Mutating a minibinder against an Actinomycetes DUF1684 protein

Target, a DUF1684 domain-containing protein from an Actinomycetes bacterium: MSELQEFRRAKDDFFRDDPRSPLMPEQRQAFEGLVYFPEDPRLVIDAPLETQGVDRDERIVMPTTTGDAQVYRRAGVVRFEVDGEPAQLTLYASEGMHDLFVPFRDATSGKETYGAGRYLEVEPPGPEGHVIVDFNYAYNPYCAYNPNWSCPIPPGENWLAVPIRAGERSFPGAYRVHVG

Starting binder: SRARTRLEILLRLLRILLRAYHPNPDLEEEFEEMKEVYSEVIEKIKEGKSDEELVEILEDMFARYR

Predicted structure:
Amino acid sequence: MSELQEFRRAKDDFFRDDPRSPLMPEQRQAFEGLVYFPEDPRLVIDAPLETQGVDRDERIVMPTTTGDAQVYRRAGVVRFEVDGEPAQLTLYASEGMHDLFVPFRDATSGKETYGAGRYLEVEPPGPEGHVIVDFNYAYNPYCAYNPNWSCPIPPGENWLAVPIRAGERSFPGAYRVHVG
Amino acid sequence: SRARTRLEILLRLLRILLRAYHPNPDLEEEFEEMKEVYSEVIEKIKEGKSDEELVEILEDMFARYR
């Protein structure tokens, strides 16, 4: 079993069984696992984190789905290709989080994947200055499952014109709990 | 190693949990504890602590609420 498969199993177990899960109790009872694209090794990107010409001092205020805001700074940019088409993403740093945050939208958003976008967590570069952006770990924000969660909205610079067919797909709509 | 793989799985799970901001007061204490454990694990990684120790800390945290 691959590390990706082990992670996905652990995440499914957490979503099903843990009270910290974003799923409501009724959704957890019916839960049969998250839905993914097939693993695509071509969407594992090993690239330099480019900092030249990147405004890393600007405070980036990302609006959230509930109207609050979260503050980030740019850590750098990665450049890559998807089926020969160039693309780039800005990676963000925030206080208190070790990993770099990659909120993004792509050509699948609102179709095969959650409409407001998806997230990645990326380990900061080592001495060689490279990061690994593995889109097979792309995940839905919690607000995709339950609108009571507050989630950063991807900045326009991270709206990709290309499709990223890896990682988590749209979760079938949240069960509506009609309680008085 | 096996411990390294388990550590990476648990850290990935914790990172995605902490990325969402939630206003639910019923979970506030639990999420603050997870943030504290995350900070502790990150500091212990910088100090060169073993993968096995870090896995134990994270597994204890995940087991606490089941």

All structures and outcomes here are computed predictions, and none has been measured.

The first candidate, Leu13Lys/Tyr38Ala, is predicted to bind far more loosely than the start. Leu13, on helix 1, lay against target Lys11 and Phe14, while Tyr38, on helix 2, touched target Met97 and hydrogen-bonded to the His98 backbone. The mutant cannot be placed reliably, so its contacts are unknown. Either the new charge or the missing ring could be responsible.

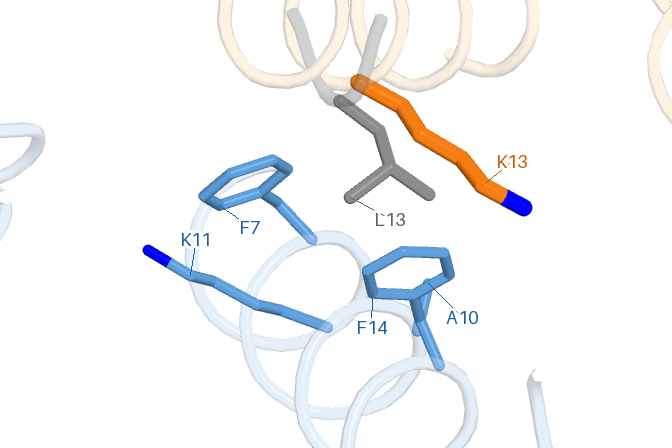
Leu13Lys beside target Lys11 and Phe14, with the old side chain gray, the new one orange and target residues blue. Throughout, dashed lines are the polar contacts of just the one model drawn; the discussion ignores those that don't recur across predictions.

Following Ala20Val/Met61Gln, predicted binding is about the same, and the pair is not kept. Val20 retains alanine's contacts with target Tyr142 and Trp149 and adds Cys151. Gln61 gains a backbone hydrogen bond with target Arg20, but binder Arg19 loses its bond to target Ser94.

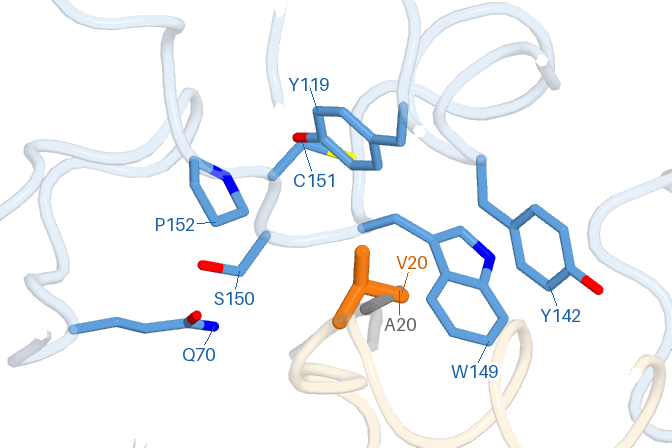
Ala20Val near target Tyr142, Trp149 and Cys151.

The Thr5Ala/Glu30Gln variant is modelled to bind about as strongly as the start, which stays. Thr5 only grazed target Glu3 and Glu6, so alanine has little to lose. Gln30 gives up most of glutamate's contact with target Arg20 at no evident cost.

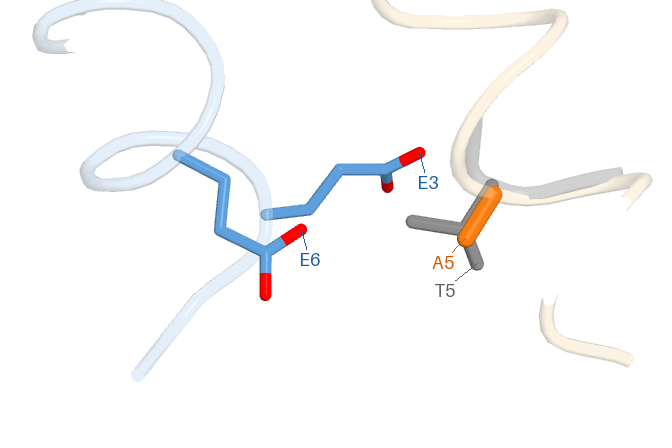
Thr5Ala near target Glu3 and Glu6.

Arg12Ala/Leu13Ala greatly weakens predicted binding. The alanines still reach target Phe7 and Phe14 respectively, but position 12 loses target Tyr137 and position 13 loses target Lys11. Methyl groups probably cover this largely aromatic surface too thinly, though the two effects cannot be separated.

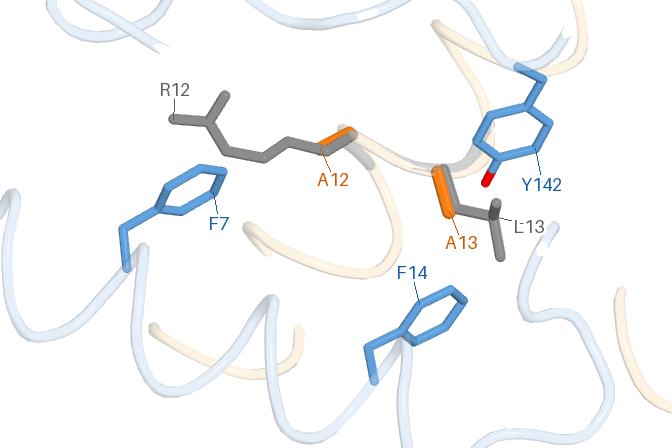
Arg12Ala/Leu13Ala near target Phe7 and Phe14, with the old binder laid onto the new pose.

Leu13Asp/Ala20Thr is predicted to be far looser than the best design so far. The binder shifts, and Thr20 meets target Cys151 instead of Tyr142 and Trp149. Asp13 hydrogen-bonds to target Tyr142 but sits against Phe14, where one bond may not repay stripping water from a carboxylate.

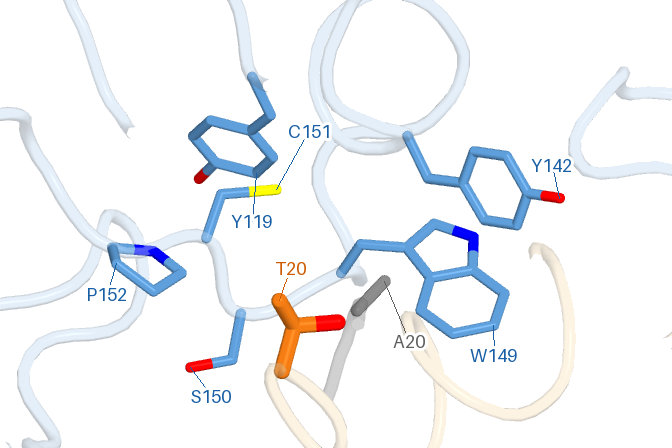
Ala20Thr among target Tyr142, Trp149 and Cys151.

Following Arg12Trp/Leu27Val, modelled binding is weaker. Trp12 keeps arginine's contacts with target Phe7 and Tyr137 and adds Glu121, while loop position 27 loses a faint touch on target Pro19. A flexible cation may suit this spot better than a bulky ring, but the contacts offer no clear explanation.

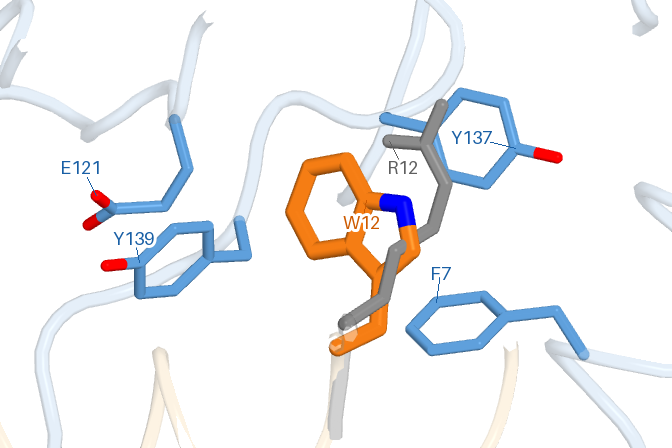
Arg12Trp near target Phe7, Glu121 and Tyr137.

The Arg15Ile/Tyr65Gly variant is predicted to bind more strongly and becomes the best design so far. Arg15 formed a salt bridge with target Asp99; isoleucine gives that up and rests against target Met97, Asp99 and Glu121. On helix 3, Tyr65 leaned on target Arg20, which glycine merely brushes. Nonpolar packing may be worth more than an exposed ion pair, but either mutation could supply the gain. Both carry forward.

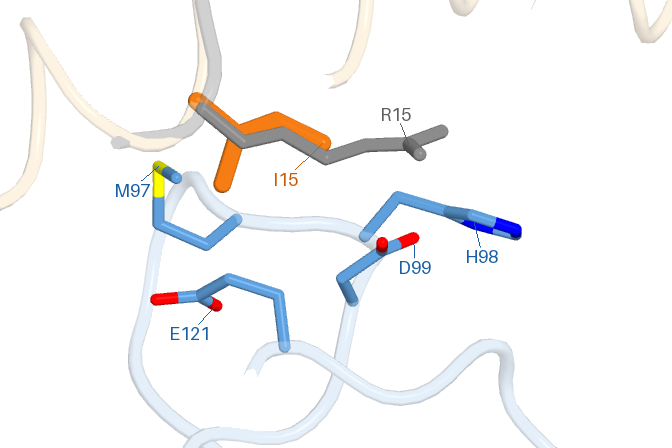
Arg15Ile beside target Met97, Asp99 and Glu121.

Tyr21Leu/Met61Gln has little effect on predicted binding and is not kept. Tyr21 touched target Thr64 and Ser150, whereas leucine touches target Gln70 and forms a backbone-to-backbone hydrogen bond with Ser150. Position 61 bonds to target Arg20 through its backbone with either side chain.

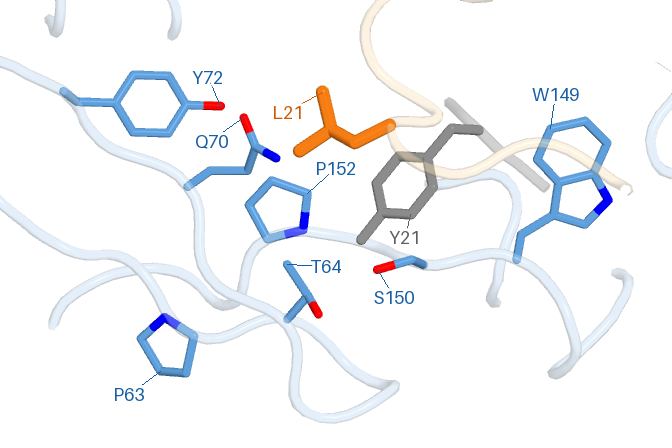
Tyr21Leu near target Thr64, Gln70 and Ser150.

Arg12His/Arg19Glu is computed to be looser than the best design so far. Arg19 formed a salt bridge with target Glu121 and hydrogen bonds to Ser94 and the Asp99 backbone. Glu19 bonds to target Tyr139 instead and brings a negative charge near Glu121, a plausible source of repulsion. His12, which trades target Tyr137 for Lys11 and Tyr139, may also contribute.

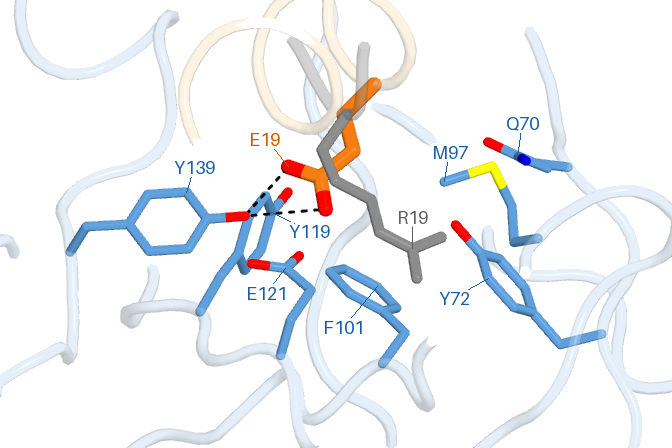
Arg19Glu near target Phe101, Glu121 and Tyr139.

Following Arg12Val/Ile16Asp, predicted binding is much weaker. Ile16 lay against target Phe7 and Tyr139; aspartate puts a charge against target Tyr139 and Tyr142, where it is probably poorly solvated. Val12 keeps target Phe7 but loses Tyr137, and binder Arg19 loses its hydrogen bonds, so the damage extends beyond the mutated sites.

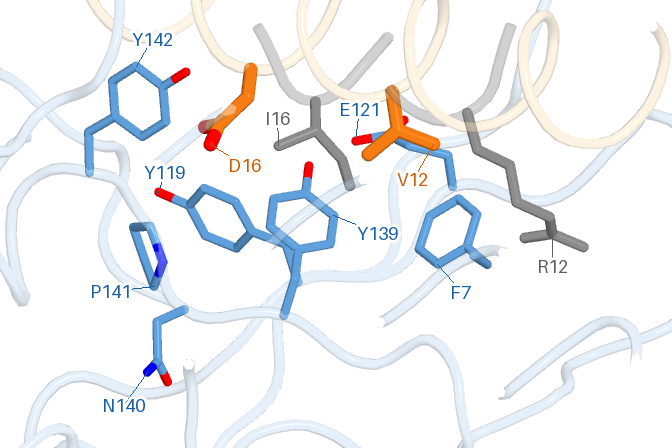
Arg12Val/Ile16Asp among target Phe7, Tyr139 and Tyr142.

The Ile15Val/Tyr21Leu variant is expected to bind about as well as the best design so far, which stays. Valine preserves isoleucine's contacts with target Met97, Asp99 and Glu121, suggesting that a smaller branched side chain suffices. Leu21 stays on target Ser150 and exchanges Thr64 for Gln70 and Pro152.

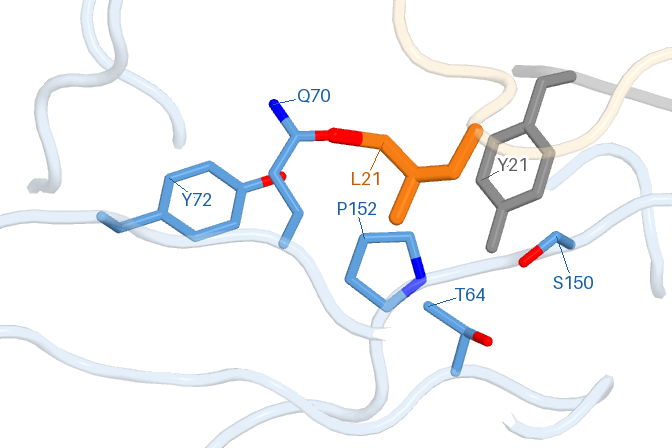
Tyr21Leu near target Gln70, Ser150 and Pro152, with the old binder superposed on the new pose.

Leu17Lys/Phe62Ile leaves modelled binding roughly unchanged and is set aside. Lys17 loses target Tyr142 but still lies on Phe14, perhaps using its hydrocarbon stem as leucine's stand-in. Ile62 gives up target Phe14 and the backbone bond to Arg20, so these helix 3 contacts appear dispensable here.

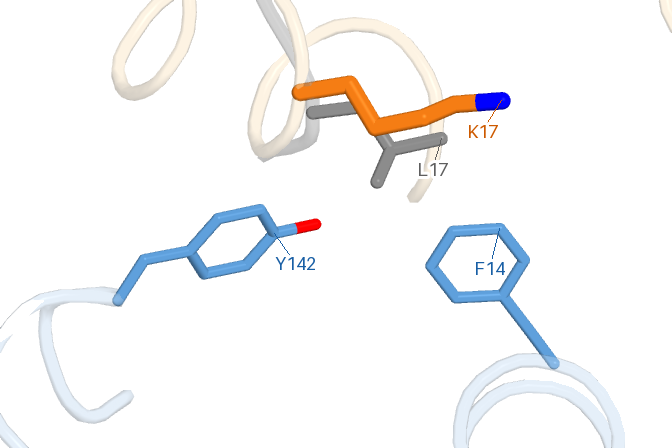
Leu17Lys beside target Phe14 and Tyr142.

Ala20Phe/Gly65Arg is predicted to be about level with the best design so far and is not kept. Phe20 extends beyond target Tyr142 and Trp149 to Tyr119, Tyr139, Pro141 and Cys151, while Arg65 settles against target Pro19. There is evidently room for a ring, and the contacts do not explain why filling it brings no gain.

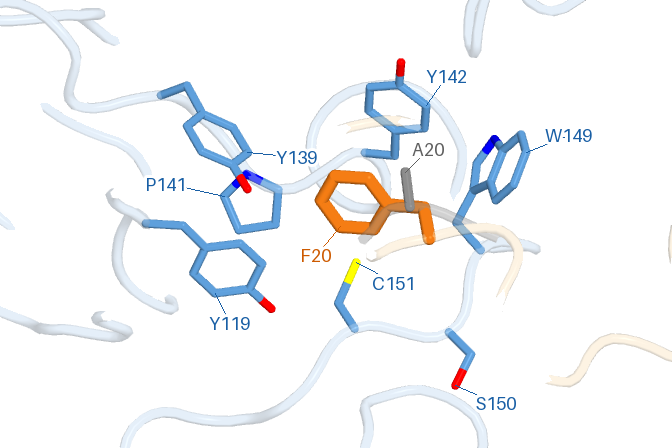
Ala20Phe among target Tyr119, Tyr139, Tyr142 and Trp149.

Following Leu18Phe/Gly65Leu, computed binding is much as before, and neither mutation carries forward. Phe18 meets target Met97 just as leucine did, so the larger side chain finds no new partner. Leu65 adds a backbone hydrogen bond with target Arg20, without apparent benefit.

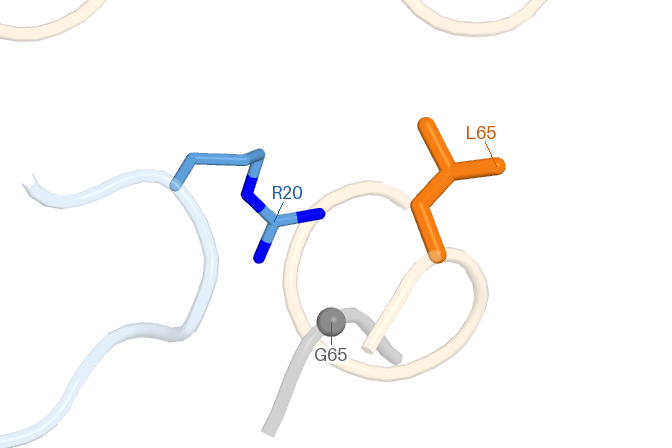
Gly65Leu beside target Arg20.

The His22Glu/Asn24Gln variant is predicted to bind more strongly and becomes the best design so far. At the end of helix 1, His22 touched target Trp149, whereas glutamate lies against target Gln70. Asn24 had no stable contact, but glutamine reaches target Trp149 and Ser150 and hydrogen-bonds to the Ser150 backbone. Binder Tyr21 and Pro23 also gain contacts on this target loop. Glutamine's extra methylene may provide the needed reach, although neither mutation is tested alone.

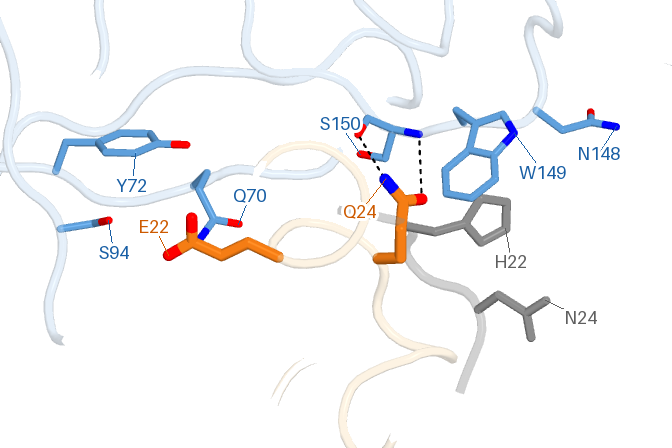
His22Glu/Asn24Gln near target Gln70, Trp149 and Ser150, with the old binder laid onto the new pose.

Arg19Val/Gly65Ser makes little difference to predicted binding and is not kept. Valine loses arginine's hydrogen bonds and salt bridge, touching target Phe101 and Tyr119, while serine, like glycine, only skims target Pro19 and Arg20. Arginine's polar network thus seems replaceable. The earlier loss with Arg12His/Arg19Glu more likely reflects the added negative charge or the change at position 12.

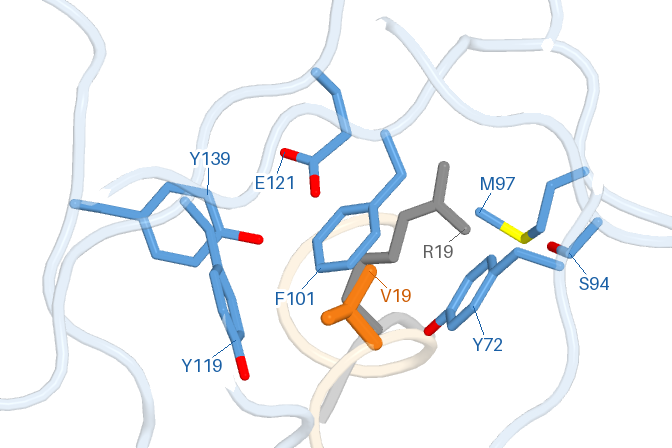
Arg19Val near target Phe101, Tyr119 and Glu121.

The best design overall carries Arg15Ile/His22Glu/Asn24Gln/Tyr65Gly. It is predicted to bind far better than the start, through a confidently modelled interface.

Final binder: SRARTRLEILLRLLIILLRAYEPQPDLEEEFEEMKEVYSEVIEKIKEGKSDEELVEILEDMFARGR

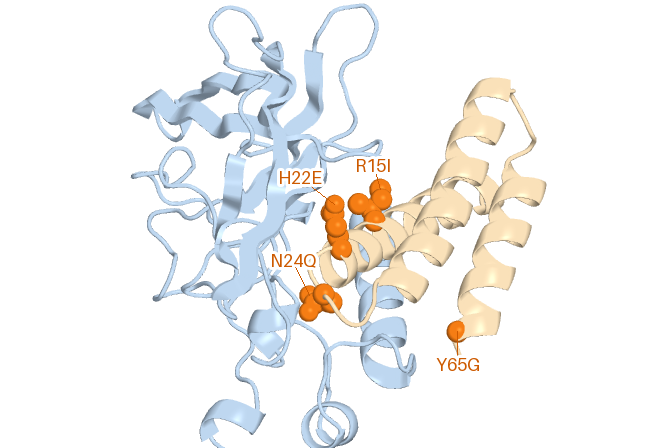
The final complex, with the target pale blue, the binder pale orange and side chains that differ from the start as orange spheres.

The predictions favor a binder whose first helix covers the target's aromatic surface. Binder Ile9, Arg12 and Leu13 gather around target Phe7, with Arg12 also reaching target Tyr137; binder Ile16 rests on target Tyr139, and binder Leu17 on target Phe14. The favored choices are arginine at 12 and sizeable nonpolar side chains at 13 and 16. Every candidate that changes one of these fares worse, though always with a second mutation present.

The predicted gains come with a branched nonpolar residue at 15, beside target Asp99 and Glu121, paired with glycine at 65, and with glutamate at 22 and glutamine at 24, which engage target Gln70, Trp149 and Ser150. Binder position 19 accepts arginine or valine, and 17, 18, 20 and 21 tolerate some variety, while added helix 3 contacts around target Arg20 bring no clear benefit. The models argue against shrinking binder positions 12 and 13 together, placing charge at 13 or 16, and setting an acid at 19 next to target Glu121.